Researcher: The target is DNA-directed RNA polymerase subunit F, with this sequence: MSDKMSDKEFVDFATVRDLLLDARERRGELSYEQKVALFHAEWAASENRGGIKTDSAIFKLLVNSLAENEKLSKHPEVCAKIAELMPTRVEDVRVIIASKRIAMDTPEIEEIIDIVRKIIL

The starting nanobody is: QLQLVESGGGLVQAGGSMRLSCAASRNIDFFSVGWHRQAPGKQRELVAKILLDMITYADSVKGRFTISRDNTKNTVYLQMNSLKVEDTAVYYCAARDLDTAEYYWGQGTQVTVSS

The predicted pose of the binder on its target:
Amino acid sequence: MSDKMSDKEFVDFATVRDLLLDARERRGELSYEQKVALFHAEWAASENRGGIKTDSAIFKLLVNSLAENEKLSKHPEVCAKIAELMPTRVEDVRVIIASKRIAMDTPEIEEIIDIVRKIIL
Amino acid sequence: QLQLVESGGGLVQAGGSMRLSCAASRNIDFFSVGWHRQAPGKQRELVAKILLDMITYADSVKGRFTISRDNTKNTVYLQMNSLKVEDTAVYYCAARDLDTAEYYWGQGTQVTVSS
């Protein structure tokens, strides 16, 4: 049977996660784009292993939309965490951003929550 | 993949109004779209953007400029009122694909505000 270079070849997200983790060990730190890809692969691989279909398009859309915020753009891990948890309350966002000492007032946090609501509705 | 074409720039007297248009070559529903400007000798700066339904303005243009989007025409507009000489710049339409994170820029349109 001849191999096809067609769109039928799939890359398992757990495989992508492991390749990125291996690259980090060889080079130390990942680029911003690689960090986002790693967080996306970890999220997608977890959902696949649990048998729950996930909408990876929604996750990427959330991460990229959250990264439009100037304070979050430097913290791809925070963008991914917010996209994973989909918080709808100010205090939930405060807990997430506190670990990275990101300073946001309530109106700024409400903008983040608005992004989440706009995408999941 | 995405082409952006600005129009509407030109010369206007201070206190006047001008409307810029940015026509996109395809649907931009899931793009962050907006306007940036670069005055001579200055860094390019954000003027206004639309992220989903959320609008952000630079402080220097709040109350004078209005950004809007017509998704049926794949077009973004910038209505500029009460123009000042310091608004003189090349205005660029920009879009970021929220699925891929890729940025797309138009070629820019000159806005010149004379006193």
């Amino acid at each position: 049977m001849s191999d096809k270079m067609s769109d039928k070849e799939f890359v398992d997200f757990a495989t992508v996660r492991d390749l990125l983790l291996d690259a980090r060990e060889r080079r130390g730190e990942l680029s911003y784009e690689q960090k986002v890809a790693l967080f996306h692969a970890e999220w997608a691989a977890s959902e696949n292993r649990g048998g729950i279909k996930t909408d990876s398009a929604i996750f990427k859309l959330l991460v990229n939309s959250l990264a439009e915020n100037e304070k979050l753009s430097k913290h791809p891990e925070v963008c991914a965490k917010i996209a994973e948890l989909m918080p709808t309350r100010v205090e939930d966002v405060r807990v997430i951003i506190a670990s990275k000492r990101i300073a946001m007032d309530t109106p700024e946090i409400e903008e983040i929550i608005d992004i989440v609501r706009k995408i999941i509705l | 993949q995405l082409q952006l074409v600005e129009s509407g720039g030109g010369l206007v007297q201070a206190g006047g109004s001008m409307r810029l248009s940015c026509a996109a070559s395809r649907n931009i529903d899931f793009f962050s779209v907006g306007w940036h400007r670069q005055a001579p000798g200055k860094q390019r700066e954000l003027v206004a953007k639309i992220l989903l339904d959320m609008i952000t303005y630079a402080d220097s243009v709040k109350g004078r400029f209005t950004i809007s989007r017509d998704n049926t025409k794949n077009t973004v507009y910038l209505q500029m009122n009460s123009l000042k000489v310091e608004d003189t710049a090349v205005y660029y339409c920009a879009a970021r694909d929220l699925d891929t994170a890729e940025y797309y820029w138009g070629q820019g349109t000159q806005v010149t505000v004379s006193s």

Modeller: Every structure and binding outcome here is predicted by computation, and none is measured.

Researcher: The first candidate carries Y103H, in the binder's CDR3. How does it fare?

Modeller: It ranks worse than the start. Y103 only grazes target E68, and with histidine the binder has no reliable placement. So faint a contact does little to explain the drop. Y103 stays.

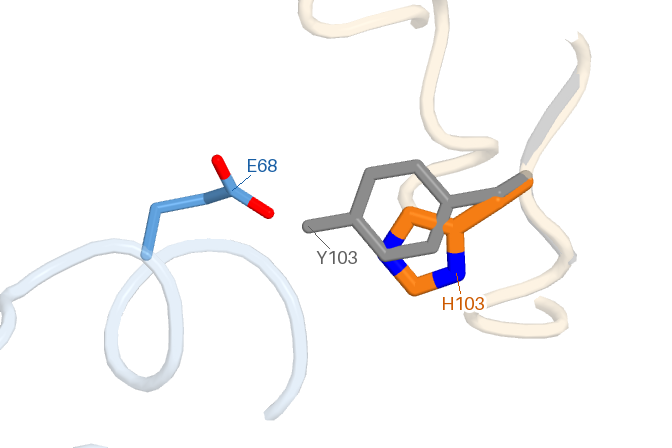
Y103H is overlaid on the earlier pose near target E68, with the old side chain gray, the new one orange and target residues blue. Dashes in these pictures mark polar contacts in a single prediction; some don't hold up in repeat predictions, and the text doesn't count them.

Researcher: What about D53F, in CDR2?

Modeller: Predicted binding is reduced. D53 forms a salt bridge with target K118, whereas the phenylalanine candidate yields no convincing complex. A bulky, uncharged ring may be a poor neighbour for that lysine, and the aspartate is kept.

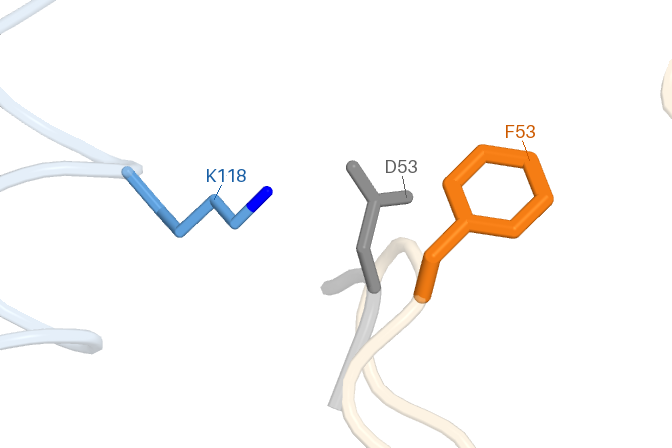
D53F is laid onto the earlier pose beside target K118.

Researcher: And F30L, in CDR1?

Modeller: That candidate outperforms the start in silico and becomes the parent sequence. F30 rests against target L61, while the smaller leucine makes no lasting contact. The contacts alone do not account for the gain.

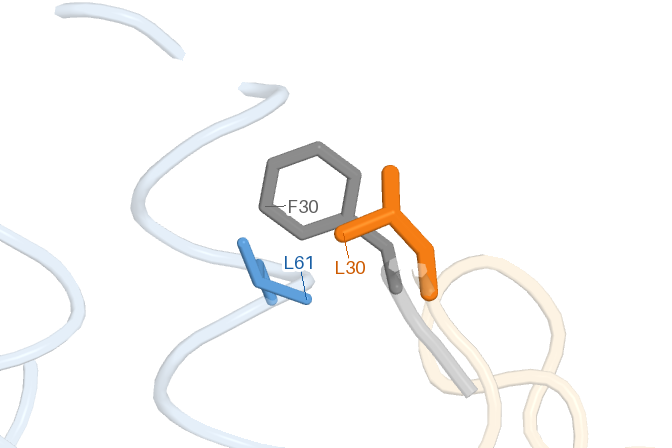
F30L is shown with target L61.

Researcher: What does D99E do in CDR3?

Modeller: Predicted binding is improved, so E99 joins L30 in the parent sequence. D99 has a salt bridge to target K60 and a hydrogen bond from its own backbone to target N64. Glutamate keeps the charge on a longer side chain, yet only brushes those residues. With the local contacts looking looser, the reason for the improvement is unclear.

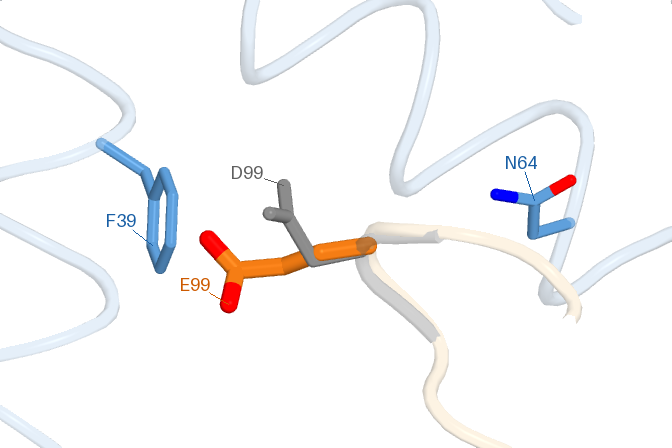
D99E is shown with target F39 and N64, with the old binder laid onto the new pose.

Researcher: How does L51Y, in CDR2, compare?

Modeller: It ranks far worse and is dropped. L51 nestles against target S65, E68 and I115, bridging helical stretches of the target. With tyrosine, no dependable binding arrangement emerges. One possibility is that its hydroxyl ends up in a snug, partly nonpolar spot without a hydrogen-bond partner.

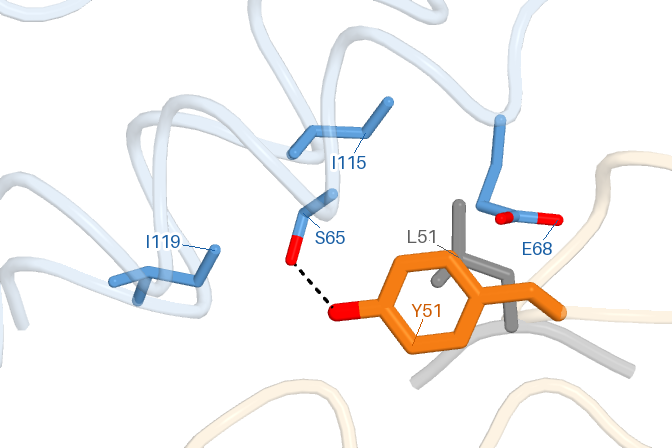
L51Y appears among target S65, E68, I115 and I119.

Researcher: What happens with L98D, in CDR3?

Modeller: It is predicted to bind much more weakly, so L98 remains. In the parent sequence, the backbone of L98 hydrogen-bonds to target N64. Aspartate could in principle keep that bond, but the candidate cannot be placed with any certainty. A negative charge close to target E68 may be unwelcome.

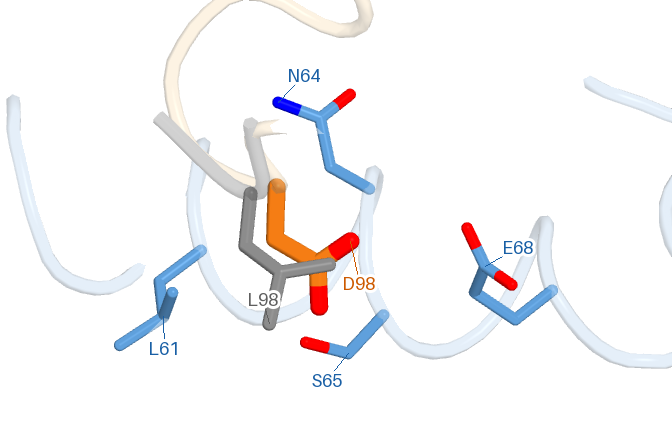
L98D is superimposed on the earlier pose with target L61, N64, S65 and E68.

Researcher: Next is L30F, which returns phenylalanine to CDR1. What is the result?

Modeller: It underperforms the parent sequence in silico. The ring regains its contact with target L61, where leucine has no steady partner, but an added contact need not mean a better design. Leucine is preferred with either aspartate or glutamate at binder position 99, and it stays.

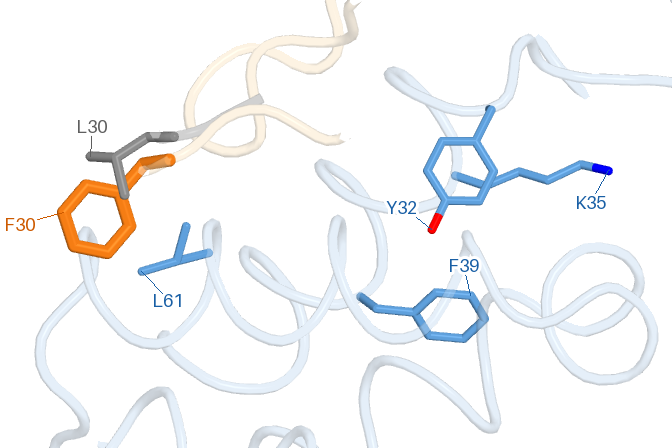
L30F is drawn with target Y32, K35, F39 and L61.

Researcher: And M54I, in CDR2?

Modeller: Predicted binding is essentially unchanged. Methionine and isoleucine both lie against target E111, D114, I115 and K118, along one face of a helix. That surface seems to accept either hydrophobic shape, probably through I115 and the carbon portions of its charged neighbours. The parent sequence keeps M54.

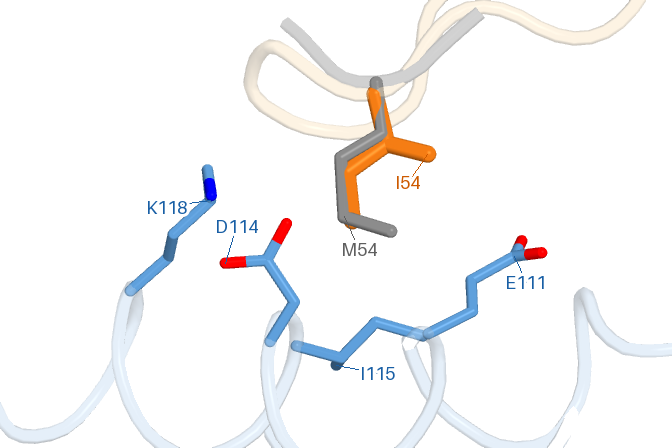
M54I is shown against target E111, D114, I115 and K118.

Researcher: N27K adds a positive charge to CDR1. Where does it rank?

Modeller: About level with the parent sequence. Neither asparagine nor lysine holds a persistent contact with the target, so the new charge appears to have little to act on. The substitution is not carried forward.

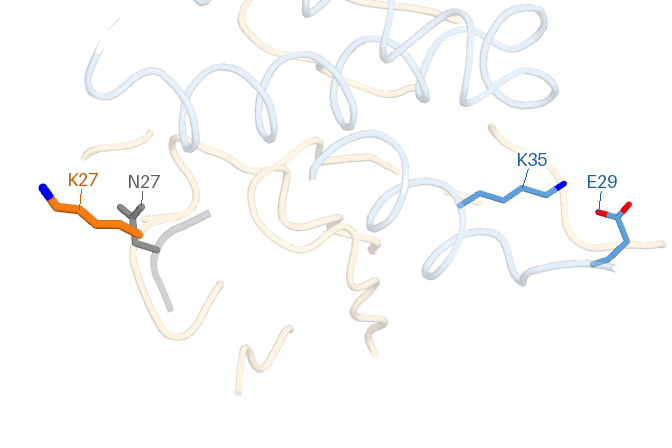
N27K is shown with target E29 and K35.

Researcher: What about D53G, which removes that CDR2 side chain?

Modeller: It leaves predicted binding about the same, and D53 is retained. In the current parent sequence, the aspartate no longer holds its salt bridge to target K118, and glycine has no stable contact either. Binder L51 loses touch with target S65, and binder M54 with target E111, at no evident cost. The charge looks dispensable here, which suggests the trouble with D53F may be the added ring, though that candidate has a different parent sequence.

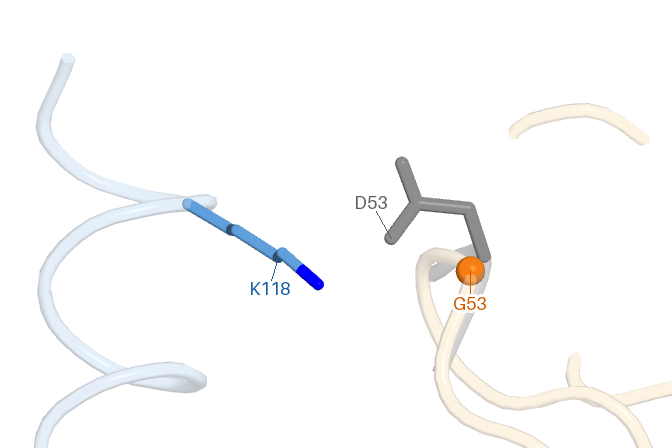
D53G is drawn beside target K118.

Researcher: How does A101F, in CDR3, turn out?

Modeller: It is predicted to diminish binding greatly. A101 just skims target N64, while phenylalanine presses against target Y32, N64 and A67. Meanwhile, binder R96 loses its hydrogen bond to the backbone of target N64. The ring may win its contacts by disturbing a more valuable arrangement of the loop, and alanine stays.

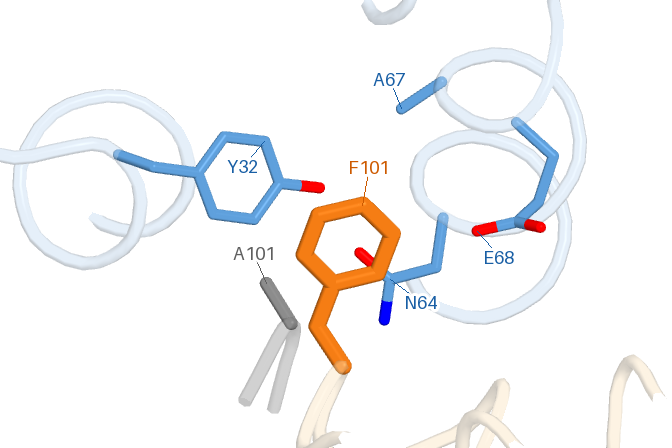
A101F appears with target Y32, N64, A67 and E68.

Researcher: And its CDR3 neighbour, with T100Y?

Modeller: That candidate ranks far worse and is set aside. T100 makes only glancing contact with target N64, and the tyrosine version has no trustworthy pose. The loop may lack room for a large ring here, though the contacts do not establish that.

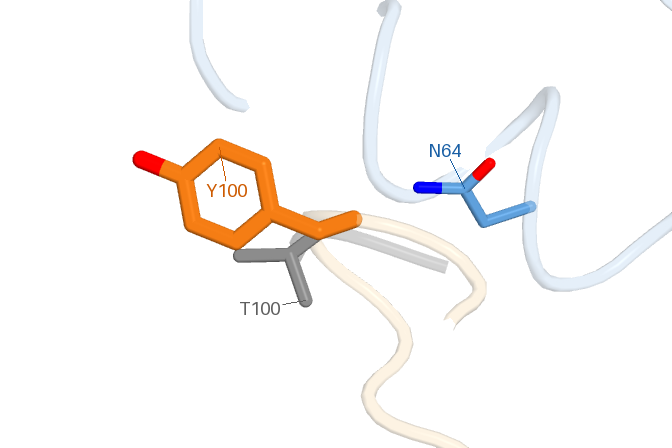
T100Y is overlaid on the earlier pose near target N64.

Researcher: What does L98P do in the same loop?

Modeller: Predicted binding is sharply reduced. Leucine's backbone bonds to target N64, whereas proline leaves the binder's placement uncertain. Proline lacks an amide hydrogen and restricts the backbone, so it could disrupt that bond or the loop's shape. Together with L98D, this suggests that both the side chain and the backbone matter. L98 is kept.

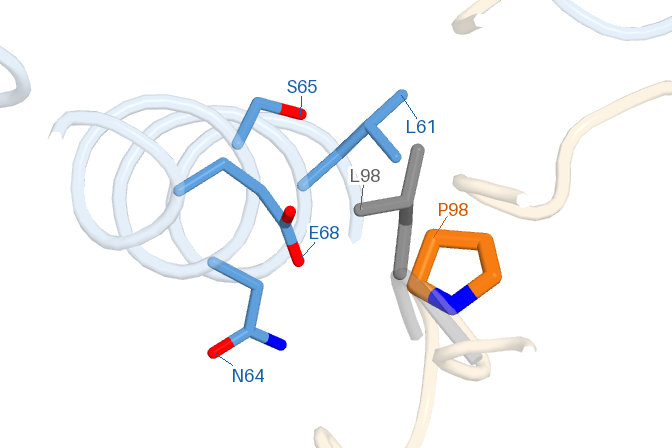
L98P is laid onto the earlier pose with target L61, N64, S65 and E68.

Researcher: How about K49L, in CDR2?

Modeller: It underperforms in silico by a wide margin. K49 forms a salt bridge with target E68 and also hydrogen-bonds to that residue's backbone. A leucine side chain can do neither, and no credible complex is predicted. The lysine, which probably serves as a polar anchor, remains.

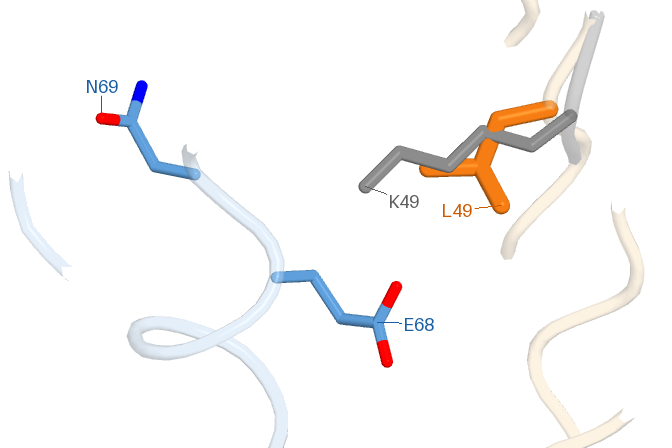
K49L is superimposed on the earlier pose with target E68 and N69.

Researcher: What is the outcome for L51F, also in CDR2?

Modeller: It is predicted to bind much more tightly and becomes the parent sequence. Phenylalanine keeps leucine's contacts with target E68 and I115 while giving up target S65, and binder L98 now also leans on E68. The flat, nonpolar ring may fill this space better. Tyrosine differs only by its hydroxyl, so that group is a likelier cause of the L51Y result than the ring itself.

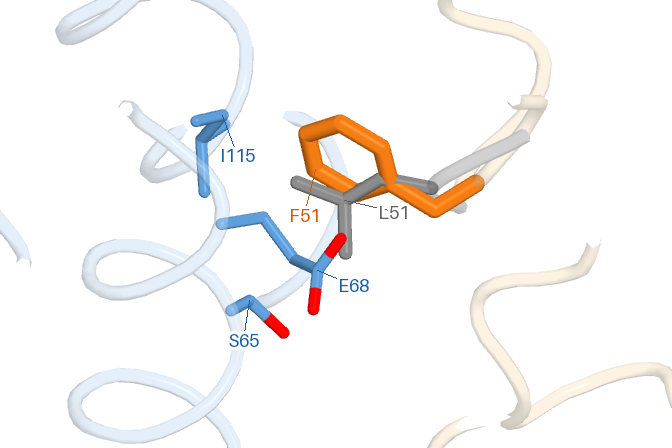
L51F is shown with target S65, E68 and I115.

Researcher: And S32N, in the binder's CDR1?

Modeller: It ranks far worse, so serine stays. Binder S32 sits against target E68 and hydrogen-bonds to it, while the asparagine candidate has no well-defined binding mode. Asparagine can form hydrogen bonds too, so its greater size or different geometry is a plausible cause.

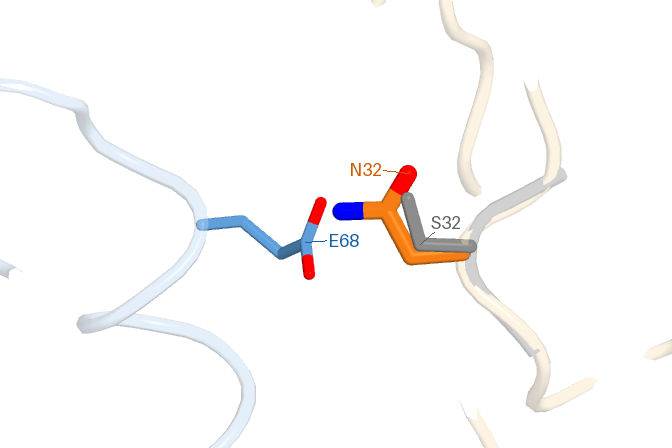
S32N is overlaid on the earlier pose beside target E68.

Researcher: Which candidate ranks best overall?

Modeller: The one combining F30L, L51F and D99E. It ranks far better than the start, and its interface is predicted with confidence. Its sequence is: QLQLVESGGGLVQAGGSMRLSCAASRNIDLFSVGWHRQAPGKQRELVAKIFLDMITYADSVKGRFTISRDNTKNTVYLQMNSLKVEDTAVYYCAARDLETAEYYWGQGTQVTVSS

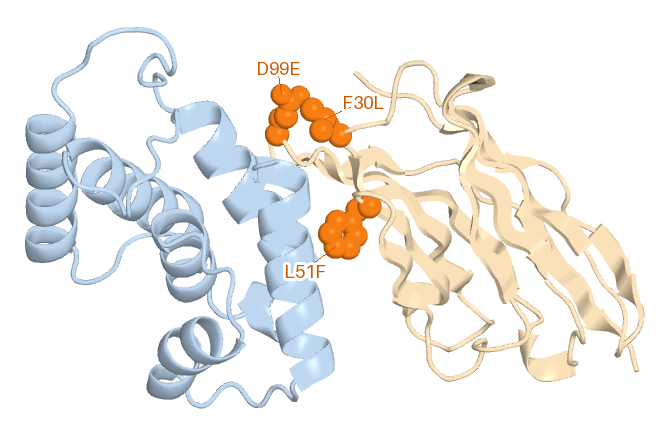
The whole final complex shows the target in pale blue and the binder in pale orange, with the substituted side chains L30, F51 and E99 as orange spheres.

Researcher: What does this target want from a binder?

Modeller: The predictions favor a binder that surrounds target E68. The binder's small, polar S32 hydrogen-bonds to it, the positive K49 and R96 form salt bridges with it, and F51 and L98 lie against it. At binder position 51, a nonpolar aromatic ring is the best option tried.

Beside that cluster, the modelled interface uses hydrophobic CDR2 side chains: F51 meets target I115, L52 meets target I119, and methionine or isoleucine at 54 covers the target helix face from E111 to K118. CDR3 holds target N64 through R96 and the backbones of L98 and E99. Binder L52 and R96 are never substituted, so their roles rest on contacts alone. The predictions also prefer glutamate at binder position 99 and leucine at 30, which does touch target L61 in the final complex, although neither preference has a clear explanation.

The binder tolerates lysine at 27 and glycine at 53 without gain. The predictions argue against leucine at 49, asparagine at 32, tyrosine at 51, aspartate or proline at 98, histidine at 103, and the bulky aromatic rings tried at 30, 53, 100 and 101, even where such a ring adds contacts.